Target, a nuclear transport factor 2 family protein from Methylobacterium: MSHGQAHIQHGSARGEALVEAWNRSDRAYVVAQLADTVRLEAGRPKMPGSTSVFRLTTKAAFEAELAAFPGALPMFSIVGLFEGLNTICLVLEDTDGDALAVTIEMDDDGKIACIVSYREGAAEA

Starting binder, a nanobody: QLQLVESGGGLVQAGGSMRLSCAASRNIKNYLMGWHRQAPGKQRELVAKIAGGTTYYADSVKGRFTISRDNTKNTVYLQMNSLKVEDTAVYYCAAIRNFIGPLYWGQGTQVTVSS

Computed backbone of the complex, before any changes:
Amino acid sequence: MSHGQAHIQHGSARGEALVEAWNRSDRAYVVAQLADTVRLEAGRPKMPGSTSVFRLTTKAAFEAELAAFPGALPMFSIVGLFEGLNTICLVLEDTDGDALAVTIEMDDDGKIACIVSYREGAAEA
Amino acid sequence: QLQLVESGGGLVQAGGSMRLSCAASRNIKNYLMGWHRQAPGKQRELVAKIAGGTTYYADSVKGRFTISRDNTKNTVYLQMNSLKVEDTAVYYCAAIRNFIGPLYWGQGTQVTVSS
């Protein structure tokens, strides 16, 4: 019946809620979304089998890094958002105008299990 | 876009010392800065990182390497002492804004430790 209602994010998706909570520095909300074994990886692998340069493994490690930056968290605006069944893809822009792509994967309990961030870039190093 | 330029690499005898510099094109106060290295045929590995006044070192370099930064010069340093042949690698400066923001890399500088 509603054939025009593709499952494309519009307005109040989980991705928007995460970014809004981050932008108001609601660390408790953000941490509450994480699996205990969450993995965050920043950067692009340069070789097959390579790992990200900045990696956090566990919710506790994520909390420790948030604590290293007291005060307001850096703000992002959403340039693009796509939500699948258990995946959120975001294109963000920071206050310096630098772009960032983020993928978020949820586990079977609906907790965030993996966050991977990518900088817009041309060539491998 | 933040630009990072490493300098200070070269050839050094084992047991010697060397200081790498990473000049940033803008203020680095709110960035986690790090040094990584990649030996031929190996994965790039974190050597040291600094966020504010807090530092971290890989076990293989702890006690020998010191990371520091000068926010007034937008520069990060890696002082490398008691160098070993195993420290031979291309060393890369890296920056990420508050560990979640965009990740930036320099072009790398070669460090070669001869026995």

The target site combines a hydrophobic patch (W22, L40, F54, F62, L66, F69) with acidic E65, D94, D96 and D98 and basic R119. The nanobody meets it mainly through CDR3. Numbering is sequential along each chain, with no antibody scheme. All structures, and all verdicts on whether a swap strengthens, weakens or maintains binding, are computed rather than measured.

## Mutant 1: F99V

What does shrinking a CDR3 aromatic with F99V do?

Prediction: The swap is computed to be favorable, and this mutant becomes the current lead. Valine gives up target L40 and L56 but keeps F62, E65 and L66, while binder Q43 gains target T51. A smaller hydrophobic side chain may let the nanobody settle more comfortably.

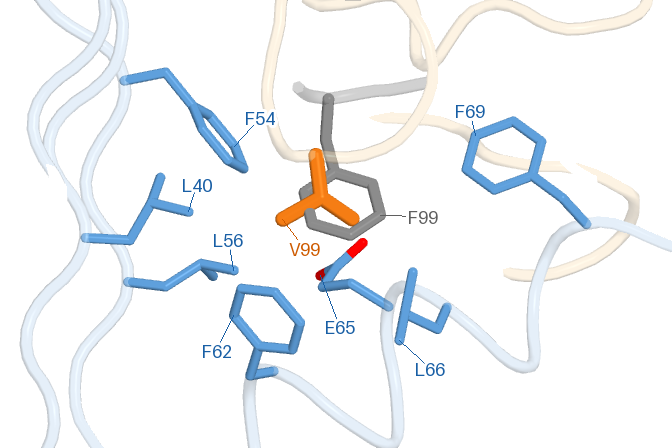
F99V is shown with the old side chain gray, the new one orange, and target residues including F62, E65 and L66 blue. Dashes in these pictures mark polar contacts in a single prediction; a bond that most other predictions lack is treated as absent in the text.

## Mutant 2: A51I

How does the bulkier A51I fare in CDR2?

Prediction: It is about level by the score, so the current lead stays. Isoleucine adds target A68 and P70 to alanine's contact with F69. CDR3 picks up contacts too, but binder I100 loses target W22, perhaps offsetting the additions.

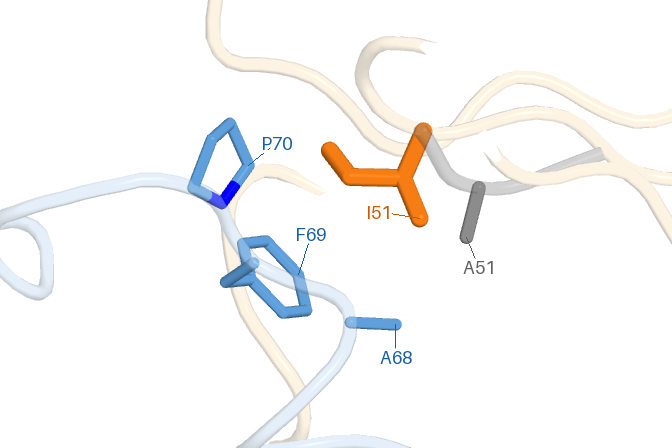
A51I is shown with target A68, F69 and P70.

## Mutant 3: Y31F

What follows when Y31F removes a CDR1 hydroxyl?

Prediction: The calculation disfavors the swap, and it is dropped. Tyrosine grazes target F69 and D96, whereas phenylalanine grazes only F69. The hydroxyl may offer the aspartate a weak polar interaction, though such faint contacts explain little.

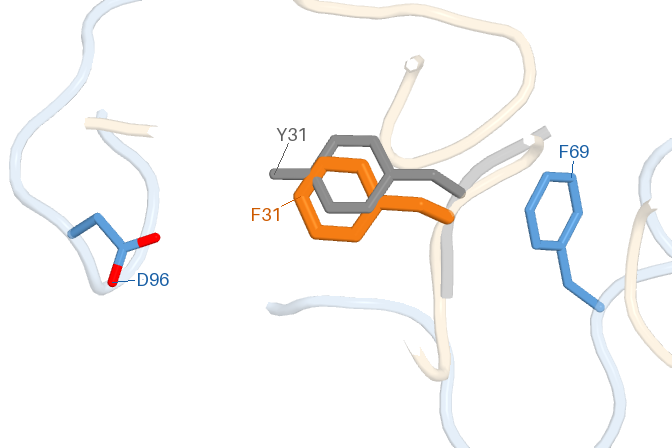
Y31F is shown with target F69 and D96.

## Mutant 4: R26H/Y31F

How does the CDR1 pair R26H/Y31F compare?

Prediction: It is far inferior by the score and is discarded. Binder R26 forms salt bridges with target D96 and D98 in the current lead, but the mutant cannot be placed reliably. Y31F alone costs less, suggesting that the shorter, mostly neutral histidine adds to the damage.

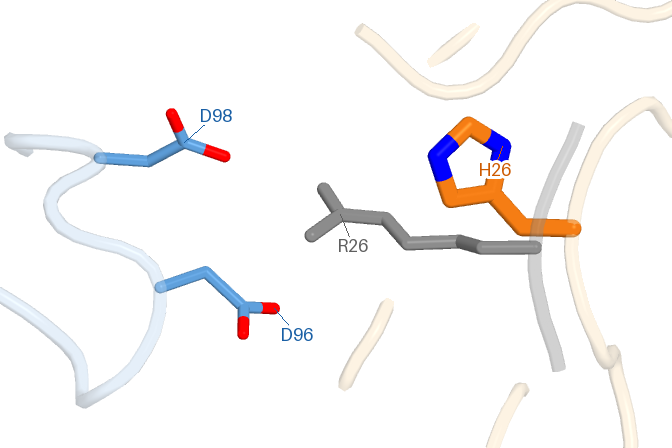
R26H is shown with target D96 and D98.

## Mutant 5: I96L/L103F

What comes of reshaping CDR3 with I96L/L103F?

Prediction: The pair is predicted to impair binding and is set aside. Binder L96 retains target F54. At binder position 103, leucine's contacts with target A42, G43 and V53 and backbone hydrogen bond to R119 give way to glancing contacts. That loss may matter, but neither swap is tested alone.

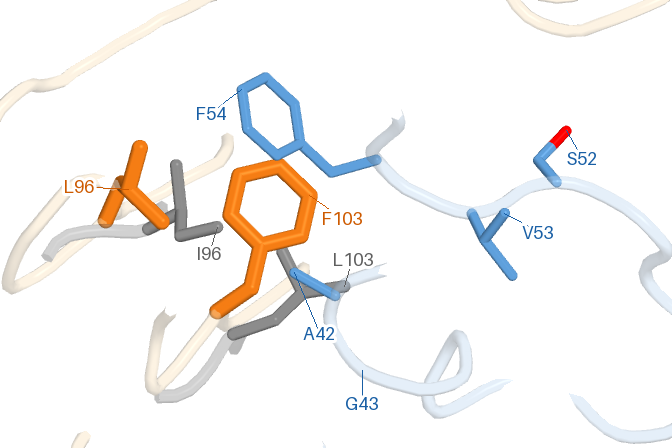
I96L/L103F is shown with target A42, G43, S52, V53 and F54.

## Mutant 6: R97K

Does R97K, exchanging one basic CDR3 residue for another, matter?

Prediction: Computed binding is essentially unchanged, and arginine stays. Lysine keeps the contact with target P74 and the salt bridges to D94 and D96, so either positive charge seems to serve, despite some lost contacts elsewhere.

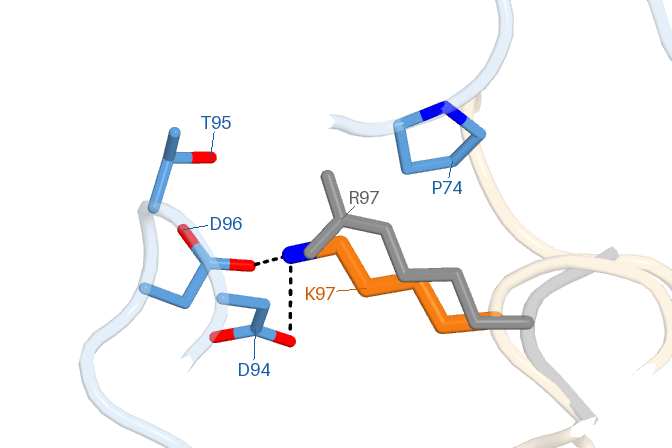
R97K is shown with target P74, D94, T95 and D96.

## Mutant 7: A51I/N98S

What happens when A51I/N98S alters CDR2 and CDR3 together?

Prediction: This is a predicted gain, and both swaps enter the current lead. Binder I51 spans target A68, F69 and P70. Serine keeps asparagine's contacts with target W22 and P74 but releases F69, which binder V99 now reaches. Since A51I alone is neutral, the smaller serine probably helps, by itself or in concert with I51.

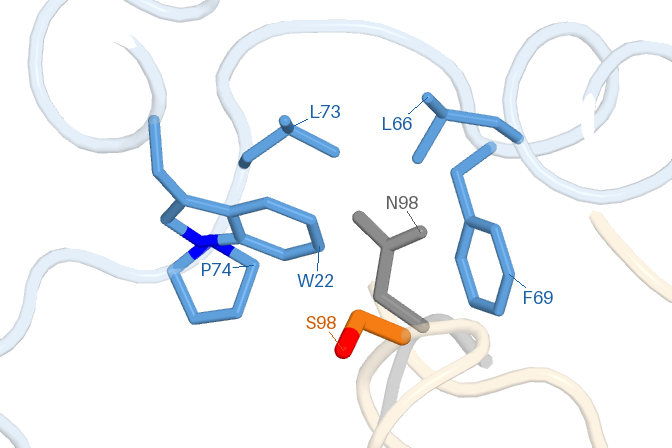
N98S is shown with target residues including W22, F69 and P74.

## Mutant 8: S98V

How does the more hydrophobic S98V fare in CDR3?

Prediction: It is computed to be unfavorable, so serine remains. Valine adds target F69 and L73 to W22 and P74. However, binder L32 and V99 lose target F69, and binder R44 loses its backbone hydrogen bond to target T51. The added bulk may displace its neighbors.

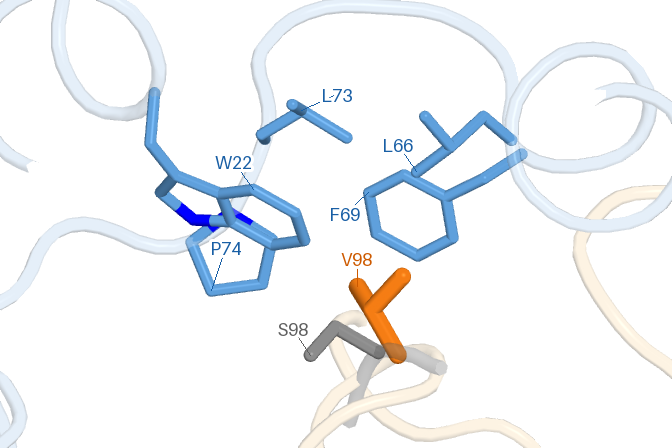
S98V is shown with target residues including W22, F69, L73 and P74.

## Mutant 9: I96R

What does adding a CDR3 charge with I96R do?

Prediction: The mutant is superior by the score and becomes the current lead. Arginine still lies against target F54 and adds a salt bridge to E65, while binder Y31 gains a hydrogen bond to target D96. A long aliphatic stem with a charged tip plausibly suits this boundary between aromatic and acidic surface.

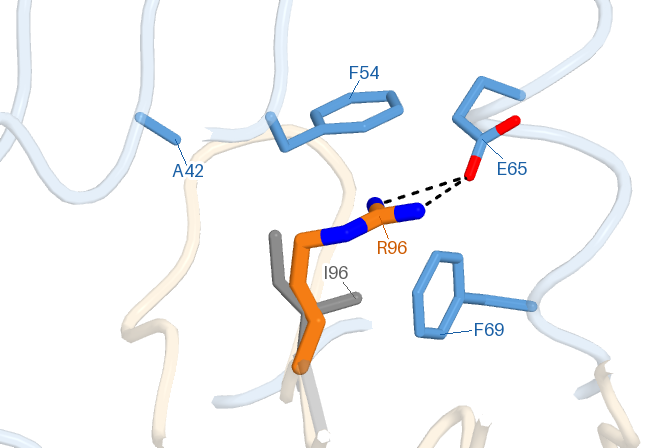
I96R is shown with target A42, F54, E65 and F69.

## Mutant 10: S98L

What is the effect of a longer CDR3 side chain, S98L?

Prediction: A large predicted loss rules it out. Leucine keeps target W22 and trades P74 for E65, L66, F69 and L73. Meanwhile binder V99 loses target L66, and binder I100 loses target F62. Leucine seems to compete with the rest of its loop for the hydrophobic patch.

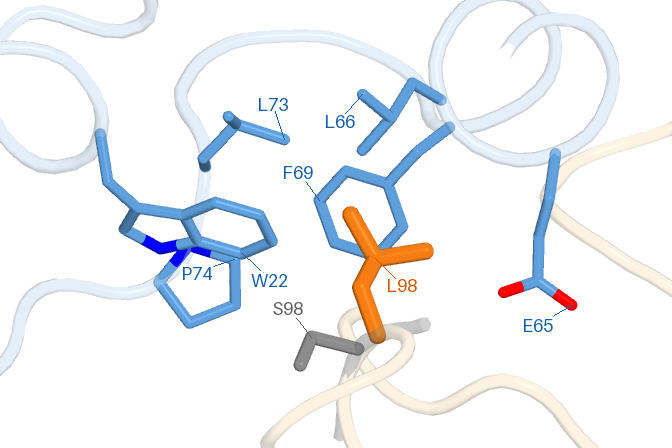
S98L is shown with target residues including W22, E65, L66 and F69.

## Mutant 11: V99I

Does one extra carbon in CDR3, V99I, make a difference?

Prediction: The swap is disfavored by the calculation, and valine is retained. Isoleucine keeps target W22, F62 and E65 but exchanges L66 for L56. The original phenylalanine also reaches target L56 and also trails valine, suggesting that a compact side chain fits better.

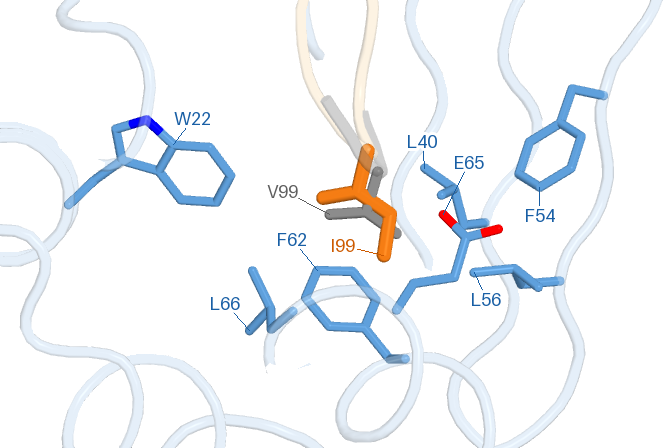
V99I is shown with target residues including W22, L56, F62 and L66.

## Mutant 12: R97K

How does R97K behave in the CDR3 of the current lead?

Prediction: The calculation finds little difference, so R97 stays. Here arginine rests against target P74 without salt bridges, while lysine adds bridges to D94 and D96. They bring no clear benefit, possibly because pairing charges also costs them contact with water.

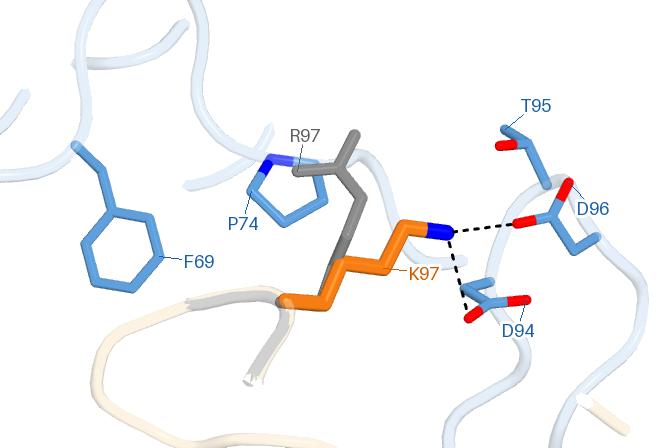
R97K is shown with target residues including F69, P74, D94 and D96.

## Mutant 13: L103V

What does shortening a CDR3 side chain with L103V do?

Prediction: It is inferior by the score and is not kept. The backbone hydrogen bond to target R119 survives, but valine touches target A42 and G43 instead of V53. It may be too short to cover that surface.

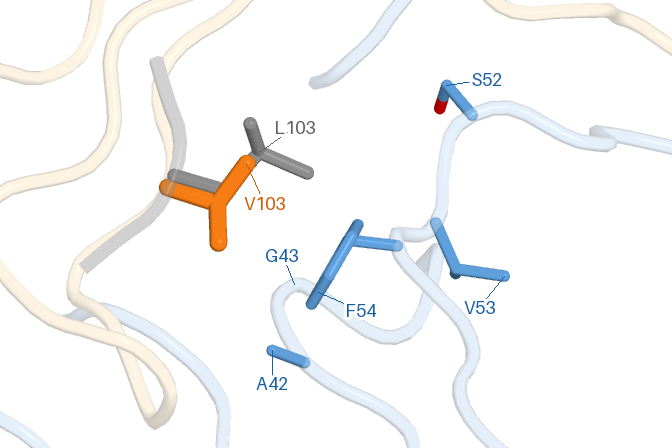
L103V is shown with target residues including A42, G43 and V53.

## Mutant 14: L103Y

What about a polar aromatic at that position, L103Y?

Prediction: The swap is predicted to improve binding and joins the current lead. Tyrosine extends leucine's contact with target V53 to S52 and F54, preserving the backbone bond to R119. Binder P102 also gains target A42, G43 and Y118. The broader side chain may help seat this end of CDR3.

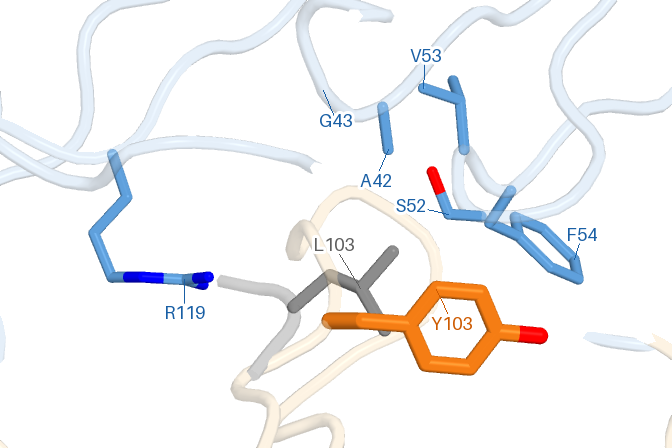
L103Y is shown with target residues including S52, V53, F54 and R119.

## Mutant 15: I51V/Y104N

How does trimming CDR2 and CDR3 with I51V/Y104N turn out?

Prediction: The result is a predicted loss, and neither swap is kept. Binder V51 holds target P70 but loses F69. Binder N104 lacks tyrosine's hydrogen bond to target D98 and only brushes R119. Either shortening, or both, could be responsible.

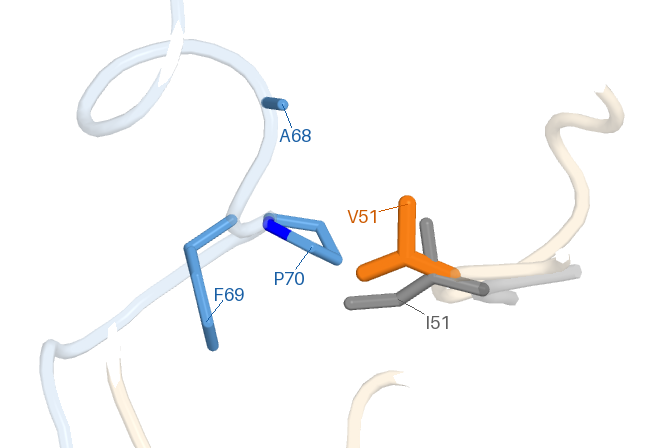
I51V is shown with target A68, F69 and P70.

## Mutant 16: R96F

What happens when R96F puts an aromatic ring into CDR3?

Prediction: The calculation strongly disfavors it, so arginine remains. Phenylalanine loses target F54 and the salt bridge to E65, and merely skims F69. Binder K49 pairs with target E65 instead, apparently without replacing arginine's combination of reach and charge.

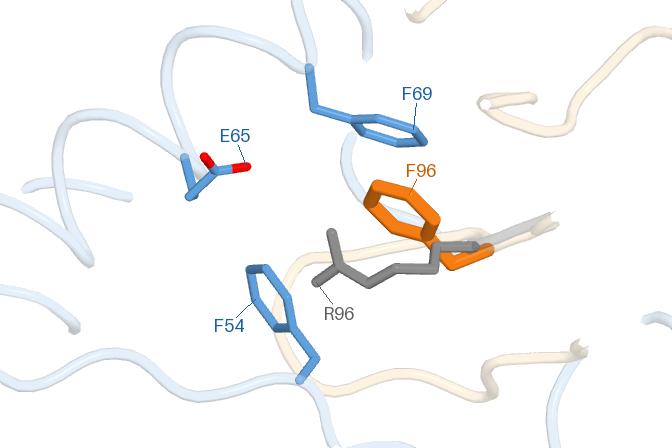
R96F is shown with target F54, E65 and F69.

## Mutant 17: S98I

How does a branched CDR3 side chain, S98I, compare?

Prediction: It is computed to be highly unfavorable and is discarded. Isoleucine abandons target W22 and P74 for F69. Binder L32 loses target F69, and binder Q43 and R44 lose target T51, again suggesting that bulk here shifts the nanobody.

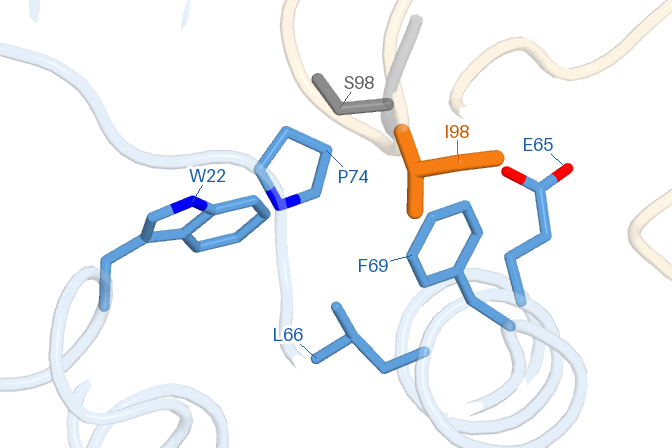
S98I is shown with target residues including W22, F69 and P74.

## Mutant 18: R26Y

What does the aromatic swap R26Y do in CDR1?

Prediction: It is predicted to impair binding severely, and the current lead stands. No dependable pose emerges, so the new contacts are unknown. Neutral tyrosine cannot reproduce arginine's salt bridges to target D96 and D98, a likely cause that also fits the histidine mutant.

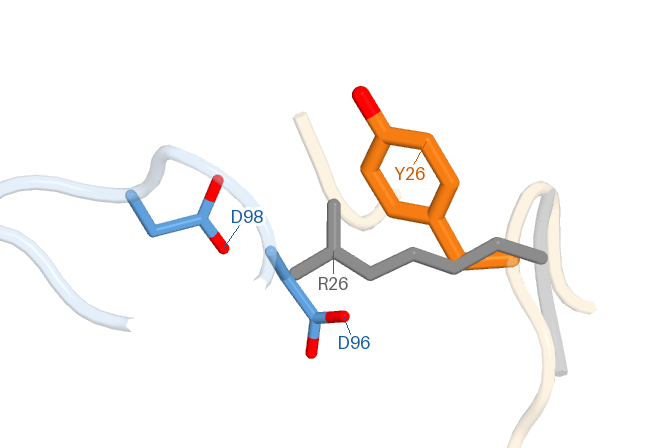
R26Y is laid onto the earlier design's pose, beside target D96 and D98.

## The resulting design

The best design overall is mutant 14, carrying A51I/I96R/N98S/F99V/L103Y. It is far superior to the start by the score, and its interface is modelled with confidence.

Final sequence: QLQLVESGGGLVQAGGSMRLSCAASRNIKNYLMGWHRQAPGKQRELVAKIIGGTTYYADSVKGRFTISRDNTKNTVYLQMNSLKVEDTAVYYCAARRSVIGPYYWGQGTQVTVSS

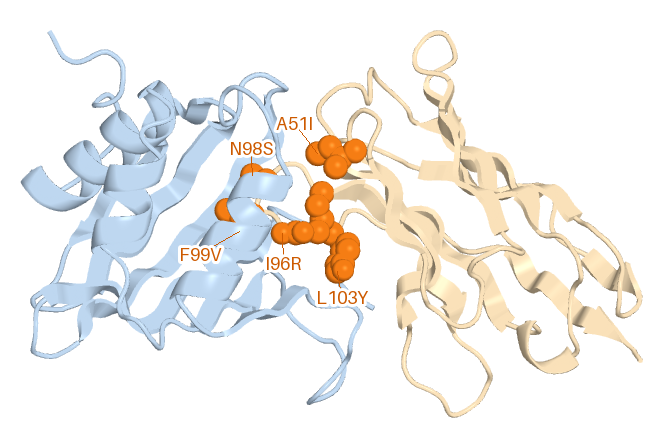
The final complex shows the target in pale blue and the binder in pale orange, with side chains that differ from the start as orange spheres.

## What this target wants

The predictions favor a CDR3 that fits the hydrophobic patch without crowding it: small S98, compact V99 and hydrophobic I100 around target W22 and F62. Further along, binder P102 and Y103 make backbone hydrogen bonds to target R119, and the tyrosine covers target S52, V53 and F54. Binder I51 adds contact with target F69 and P70, though it brings no computed gain alone.

Around the patch, the predictions favor positive charge facing the acids. Binder R26 pairs with target D96 and D98, binder R96 pairs with target E65, and binder position 97 accepts arginine or lysine. Binder Y31 and Y104 supply hydrogen bonds to target D96 and D98, respectively.

On the binder, the calculations argue against replacing the arginines at 26 or 96 with aromatics, placing larger hydrophobic residues at 98, enlarging V99, shortening 103 to valine, or removing the Y31 hydroxyl. Extra contacts at one position can accompany a predicted loss when its neighbors give up theirs.